# Designing a nanobody against a RelE/ParE family toxin, mutation by mutation

The target is a bacterial type II toxin-antitoxin system toxin of the RelE/ParE family, a class of proteins normally held in check by a partner antitoxin. The binder is a nanobody, a single antibody domain that reaches its target mainly through three loops, CDR1 to CDR3. Structures and effects alike are computed here, not measured: they are likely, but nobody has verified them.

Target sequence: MYKVPASQADKIVRILARLNEAMTVQDMALPGYKLHPLKGNLAGCWSVTVSGNWRIIFRFEMGMAYDVDLIDYH

Starting nanobody: QVQLQESGGGLVQAGGSLRLSCAASGRTSGIKDYAWFRQTPGKEREFVAAIGASGNVRLYADSVKGRLTISRGNAKNTVSLQMNVLKPDDTAVYYCAAFEFVGGKVLEYWGQGTQVTVSS

In silico complex, binder last:
């Protein structure tokens, strides 16, 4: 169980704001975000890097992000 | 330029529910995200949940998933946190926050906090 201190939340809120405004998944293809599709049981999801081991994963259809989740890949 | 006022905190028994509310006033048109954070004495303030300004995209910390729900309120410029199945570990001061992004920098606005106490 990993906690996110407020001092490290900047990237989360930036990514969320961008995701909220995105019209296509490619709008998330910014430098450092490492946007890529996921495989296996998460097929259909996309991943962007927050920092370190933190990722935000999401599905994207019809101009909207959904099933947005913050994950720690440790 | 943005003021945030939390309400709805209080004392509740474990398993109970509370609904926190945050009213934003001032120049709110530039706000891109609202969020809730919480803090216990002696520890850093930690992320709880965030919501995009339009209300469509939401994000939660692992420790609160399935129990807490962030939403935009029916009243303009409000954000709510519905808190269900509360645990003693949820005891904290809860802070509402709002964020703008200007020239690559984050501008943060914070409320004064509301106490939530969950007794066992």
């Amino acid at each position: 169980m990993y906690k996110v201190p407020a001092s490290q939340a900047d990237k989360i809120v930036r990514i969320l704001a961008r995701l909220n405004e995105a019209m296509t998944v490619q709008d998330m293809a910014l430098p450092g975000y490492k946007l890529h599709p996921l495989k296996g049981n998460l097929a259909g999801c996309w991943s962007v890097t927050v920092s370190g081991n933190w990722r935000i994963i999401f599905r994207f259809e019809m101009g909207m992000a959904y099933d947005v989740d913050l994950i720690d890949y440790h | 330029q943005v003021q945030l006022q939390e309400s709805g905190g209080g004392l509740v028994q474990a398993g109970g529910s509370l609904r926190l509310s945050c009213a934003a006033s001032g120049r709110t048109s530039g706000i891109k995200d609202y969020a809730w954070f919480r803090q216990t004495p002696g520890k850093e303030r930690e992320f709880v949940a965030a919501i995009g300004a339009s209300g469509n995209v939401r994000l939660y910390a692992d420790s609160v998933k399935g129990r807490l729900t962030i939403s935009r309120g029916n009243a303009k410029n409000t954000v709510s946190l519905q808190m269900n199945v509360l645990k003693p570990d949820d005891t904290a001061v809860y802070y509402c926050a709002a964020f703008e992004f200007v020239g690559g920098k984050v501008l943060e606005y914070w409320g004064q906090g509301t106490q939530v106490t969950v007794s066992s």

## The site

Residues are numbered sequentially along each chain, so the nanobody numbers follow no antibody scheme. The modelled site on the target combines a helical face (A6, A9, D10, V13, R14, L16, A17, N20) with strand residues I56, D69 and L70 and the loop residues K3, V4 and V68. It is largely greasy, with charged and polar groups around it.

In the starting model, CDR1 places D33 by V13, L16 and A17, and K32 in a salt bridge with the target's E21. CDR2 lays V57 and L59 over the greasy patch, while S54 hydrogen-bonds to N20. CDR3 brings F99, F101 and V106 to the helix around V13 and D10. The framework contributes too: E46 pairs with K3, K65 pairs with D69, and the backbones of R45 and F47 bond to those of A6 and V4.

Each step below is compared with the best design so far, which at first is the starting nanobody.

## D33G

Predicted affinity of the binder for the target decreases following D33G, with the best design so far as reference. D33, in CDR1, packs against V13, L16 and A17 and hydrogen-bonds to the backbone of A17. G33 keeps only a marginal contact with V13, probably because glycine has no side chain to offer. The mutation is dropped.

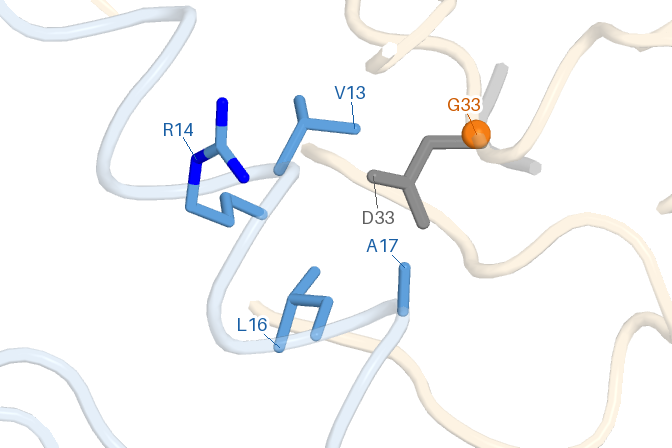
Close-up of D33G, with the old side chain in gray, the new one in orange and target residues V13, R14, L16 and A17 in blue. In every panel, a dashed line is a polar contact in that particular model; only those that persist from model to model count as bonds in the text.

## R58E

With R58E, the overall complex is predicted to be more loosely bound. R58 sits at the edge of CDR2, only grazing L16 and V68 on the target, and E58 still grazes V68. So slight a change in contacts explains little; the reversal of charge, from positive to negative, is a possible cause. R58 stays.

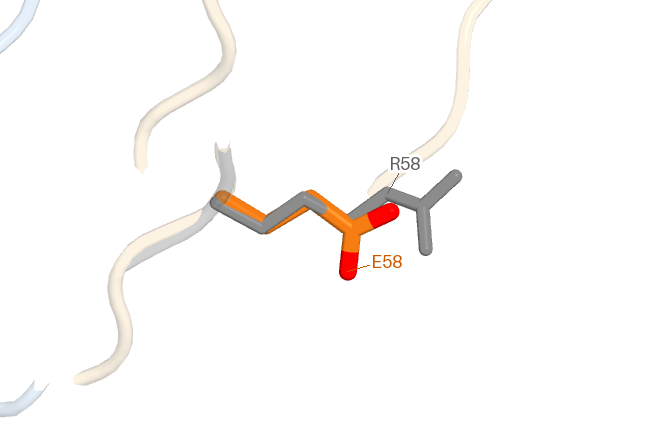
Close-up of R58E, where no target residue is close enough to be drawn.

## K32Y/L59V

The K32Y/L59V variant is likely to bind the target far less avidly than the best design so far. K32 in CDR1 forms the salt bridge with E21, which an uncharged tyrosine cannot replace. L59 in CDR2 covers I56, V68, D69 and L70, and valine is a smaller greasy side chain. The model cannot place either new residue with confidence, and the pair does not reveal which change does the harm. Neither is kept.

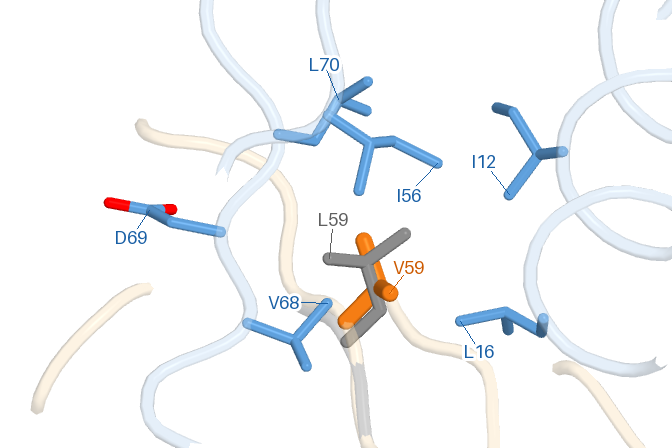
Close-up of L59V, with target residues I12, L16, I56, V68, D69 and L70.

## G52S

Against the target, the G52S variant is predicted to perform better than the best design so far. G52, in CDR2, lies next to L16 and N20 but hardly touches them. S52 packs against N20 and hydrogen-bonds to it, a natural match between two polar side chains. D33 loses its bond to the backbone of A17 in this model, a cost that the gain apparently outweighs. S52 is carried forward.

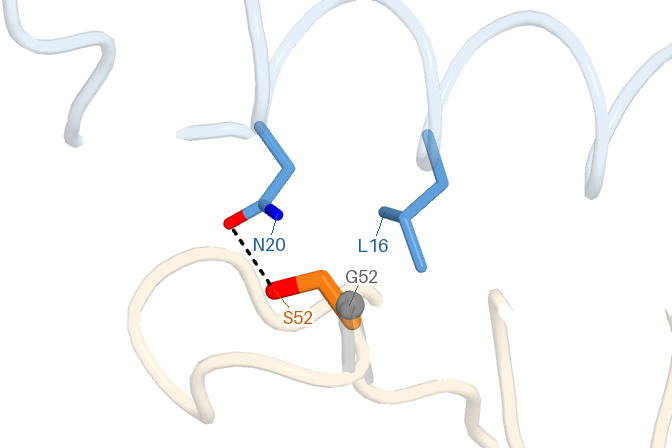
Close-up of G52S, with target residues L16 and N20.

## V106P

V106P is predicted to be neutral for binding. V106 in CDR3 packs against D10, and P106 does the same. Both side chains are compact and nonpolar, which probably accounts for the result, although F101 nearby loses its contact with A17. With nothing gained, V106 stays.

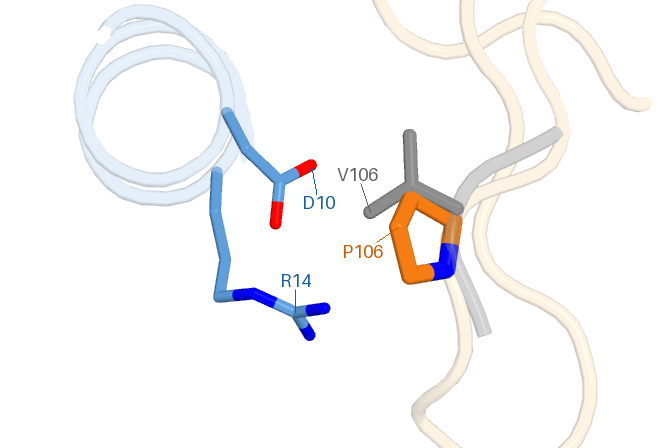
Close-up of V106P, with target residues D10 and R14.

## S54I

The complex formed by the target and the binder bearing S54I is likely much looser than with the best design so far. S54, in CDR2, hydrogen-bonds to N20. I54 still packs against N20 but cannot hydrogen-bond through its greasy side chain, and S52 loses its own bond to N20 as well. N56 picks up a bond to the same residue, evidently not enough to compensate. S54 stays.

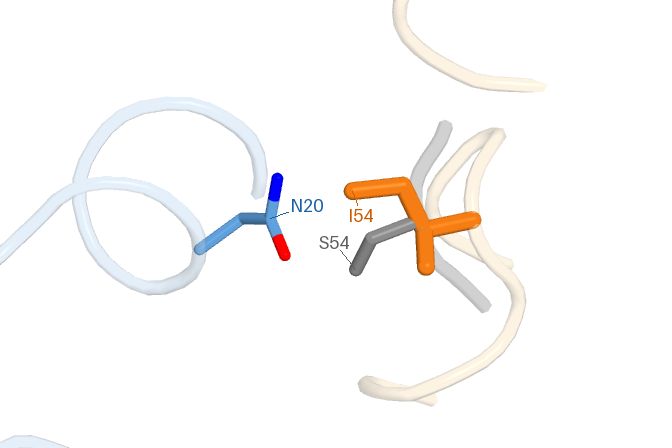
Close-up of S54I, with target residue N20.

## V57A/F101V

Predicted affinity for the target falls sharply following V57A/F101V, with the best design so far as reference. V57 in CDR2 touches L16, L19, N20 and V68; the smaller A57 keeps only L16. F101 in CDR3 packs against V13, R14 and A17, whereas V101 has no lasting contact. Lost greasy surface at both positions is the likely reason, but their shares cannot be separated. Both mutations are dropped.

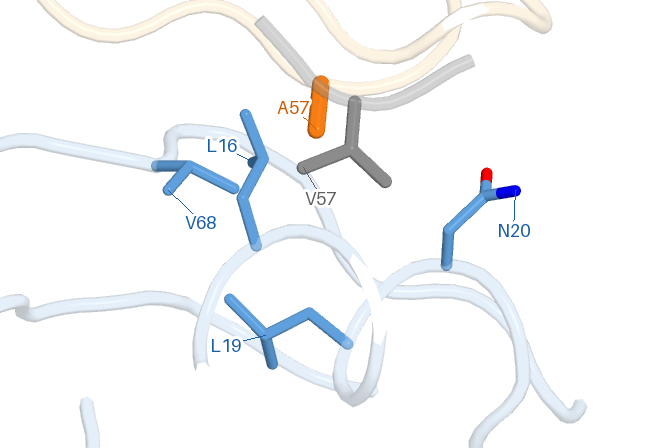
Close-up of V57A, with target residues L16, L19, N20 and V68.

## A50V/L59I

With A50V/L59I, the overall complex is predicted to be much more loosely bound. A50 in CDR2 barely reaches L16, while L59 has its broad contact with I56, V68, D69 and L70. Isoleucine is as greasy as leucine but differently shaped, so fit may be the issue, at position 59 or at the enlarged position 50. The model gives no dependable placement for either residue, which leaves the cause open. A50 and L59 stay.

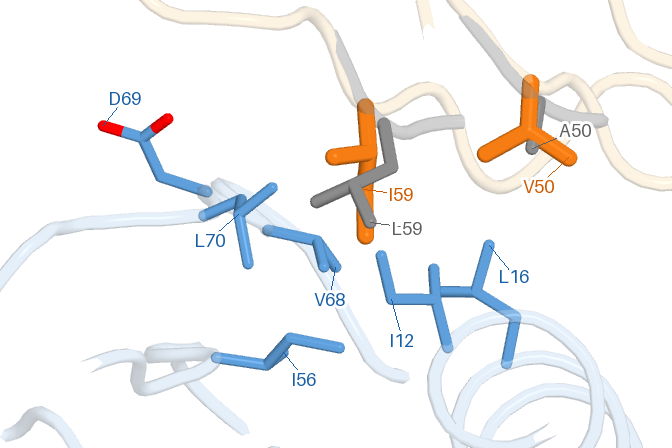
Close-up of L59I and A50V, with target residues I12, L16, I56, V68, D69 and L70.

## L59N

The L59N variant is likely to bind the target far less avidly than the best design so far. Here position 59 changes alone. The leucine sits among I56, V68 and L70, and asparagine puts a polar group where the surroundings are mostly greasy, a likely reason for the loss. The model is unsure where N59 goes, so its new contacts cannot be read. L59 stays.

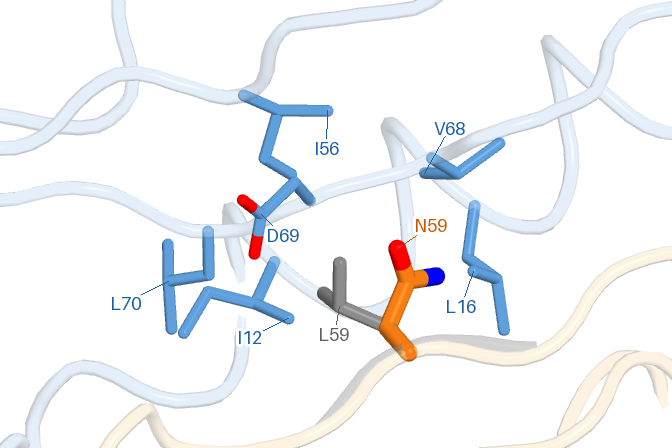
Close-up of L59N, laid onto the earlier design's pose, with target residues I12, L16, I56, V68, D69 and L70.

## L59V/V106D

Against the target, the L59V/V106D variant is predicted to perform far worse than the best design so far. L59 again gives up its place over I56, V68, D69 and L70 to a smaller side chain. V106 packs against D10, and an aspartate there would bring one negative charge towards another, a plausible source of repulsion. Neither new residue is placed reliably, and the two effects are not separated. Both mutations are dropped.

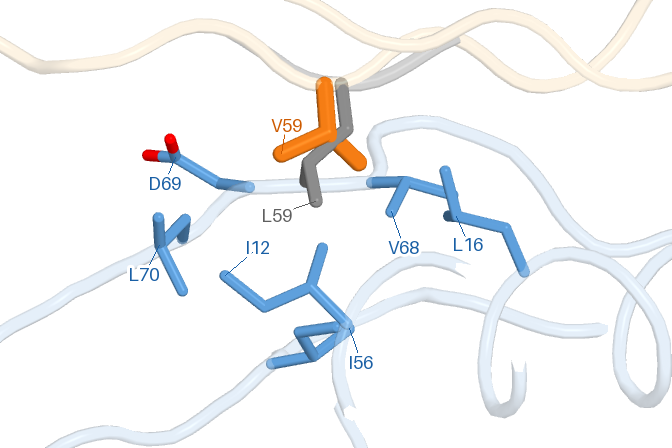
Close-up of L59V, with target residues I12, L16, I56, V68, D69 and L70.

## F101H

F101H is predicted to be favorable for binding. F101 in CDR3 packs against V13, R14 and A17; H101 keeps only V13. Meanwhile S52 gains contact with L16, and V106 gains contact with V13. A smaller, more polar ring may suit this spot while letting its neighbors settle closer, though the contacts only hint at this. H101 is carried forward alongside S52.

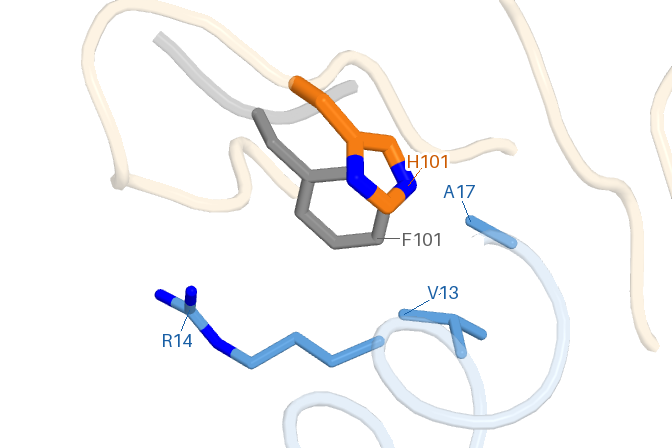
Close-up of F101H, with target residues V13, R14 and A17.

## G104D

The complex formed by the target and the binder bearing G104D is likely no different from that of the best design so far. G104 in CDR3 uses its backbone to hydrogen-bond to R14, and D104 retains that bond. Because the side chain plays no part in it, the exchange probably matters little. G104 stays.

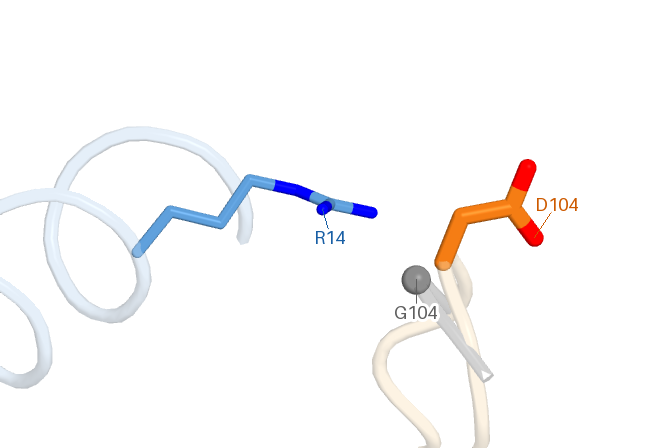
Close-up of G104D, with target residue R14.

## D33E/V57I

Predicted affinity of the binder for the target increases following D33E/V57I, with the best design so far as reference. In CDR1, E33 packs against V13 as D33 did. In CDR2, V57 touches L16, L19, N20 and V68; I57 keeps all but N20, and neighboring L59 now reaches L16. The larger greasy side chain suits this greasy patch, but the two mutations came together and the credit cannot be divided. Both are carried forward.

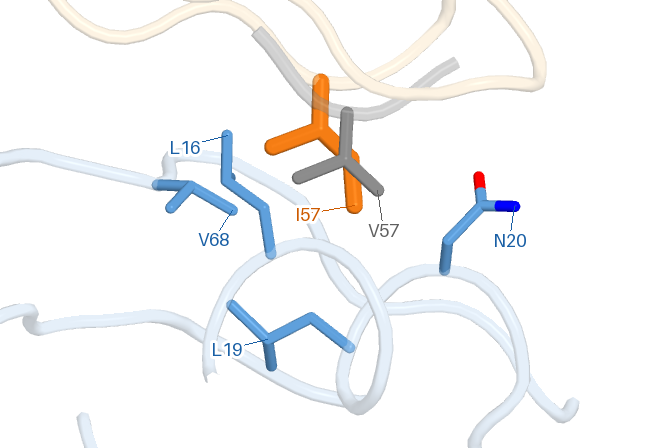
Close-up of V57I, with target residues L16, L19, N20 and V68.

## S52R

With S52R, the overall complex is predicted to be more loosely bound. S52 packs against N20 and hydrogen-bonds to it. R52 spreads over L16, A17 and N20, but S54 loses its bond to N20, and I57 and L59 both lose L16. The long, charged side chain probably crowds its neighbors, and a new bond from N56 to N20 does not make up for it. S52 stays.

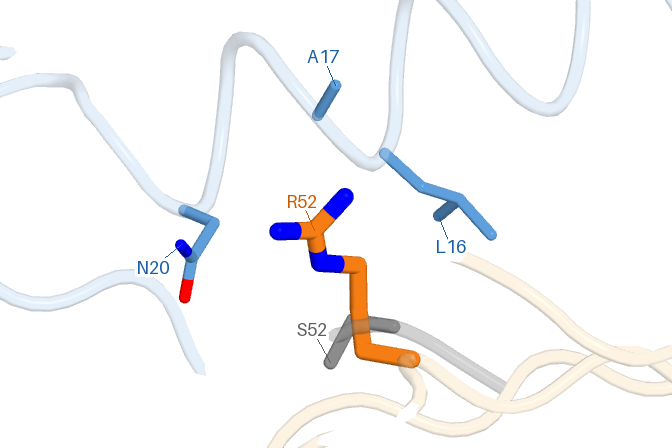
Close-up of S52R, with target residues L16, A17 and N20.

## R58Q

The R58Q variant is likely to bind the target about as well as the best design so far. R58 only grazes V68, and so does Q58. Losing the positive charge seems tolerable when no negative one replaces it. R58 stays.

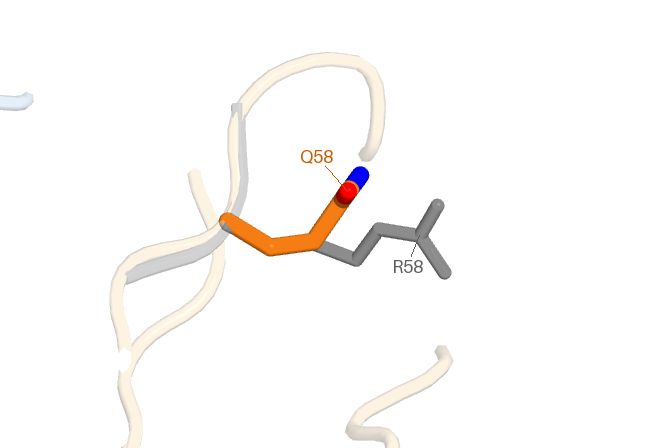
Close-up of R58Q, where no target residue is close enough to be drawn.

## E33D/S54V

Against the target, the E33D/S54V variant is predicted to perform far worse than the best design so far. D33 packs against V13 just as E33 does. S54 hydrogen-bonds to N20, while V54 hardly meets it and has no polar group in its side chain to restore the bond. That loss is the likelier culprit, though the pair leaves it unproven. E33 and S54 stay.

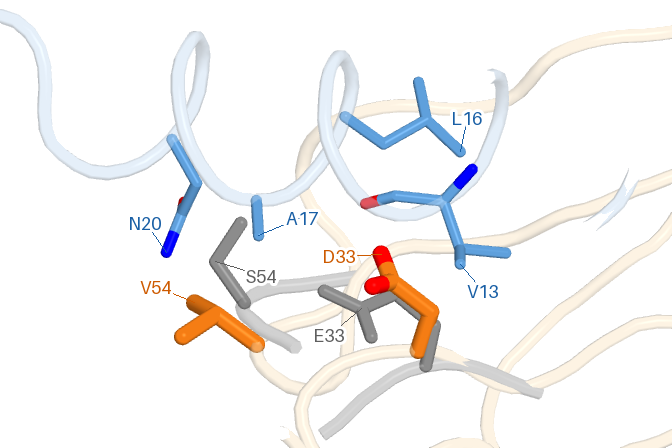
Close-up of E33D and S54V, with target residues V13, L16, A17 and N20.

## N56I/F99L

N56I/F99L is predicted to be strongly unfavorable for binding. N56 in CDR2 has no lasting contact with the target, whereas F99 in CDR3 packs against A9 and V13. Leucine is greasy but lacks the aromatic ring, which may cost contact there. Neither new residue is placed with confidence, so the blame stays shared. N56 and F99 stay.

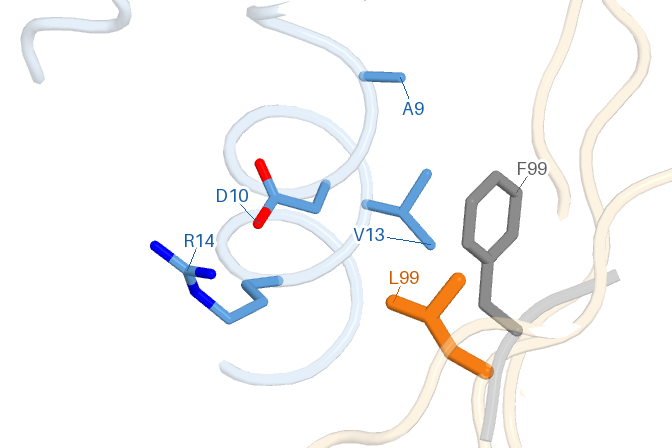
Close-up of F99L, with target residues A9, D10, V13 and R14.

## The resulting design

The best design overall carries D33E, G52S, V57I and F101H, and is predicted to bind far better than the starting nanobody.

Best design: QVQLQESGGGLVQAGGSLRLSCAASGRTSGIKEYAWFRQTPGKEREFVAAISASGNIRLYADSVKGRLTISRGNAKNTVSLQMNVLKPDDTAVYYCAAFEHVGGKVLEYWGQGTQVTVSS

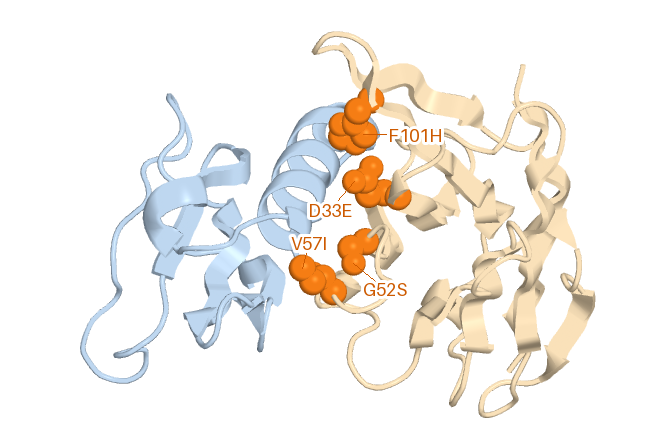
The whole complex, with the target in pale blue, the binder in pale orange and the side chains that differ from the start as orange spheres.

## What this target wants from a binder

The predictions favor a greasy CDR2 center against L16, L19, I56 and V68. Leucine is the safest choice at position 59: asparagine alone is predicted to be very costly, and valine and isoleucine fared badly too, though only alongside other mutations. At position 57 a bulky greasy side chain looks best, with isoleucine in the improved pair and alanine in a poor one.

Next to that patch, N20 wants small polar partners. Serine is favored at 52 over both glycine and arginine, and at 54 over isoleucine, with valine also doubtful.

Around V13, the predictions favor a side chain at 33 rather than glycine, with glutamate or aspartate both able to make the contact. Keeping phenylalanine at 99 and histidine at 101 is sensible, although the evidence against leucine at 99 and valine at 101 comes from paired changes. Near D10, a compact nonpolar residue at 106 is preferable, and added negative charge is a reasonable thing to avoid.

Some positions are forgiving. Position 104 bonds to R14 through its backbone and tolerates aspartate, and 58 accepts glutamine but not glutamate. The framework pairs E46 with K3 and K65 with D69 were never varied; they persist in the best model and are worth preserving.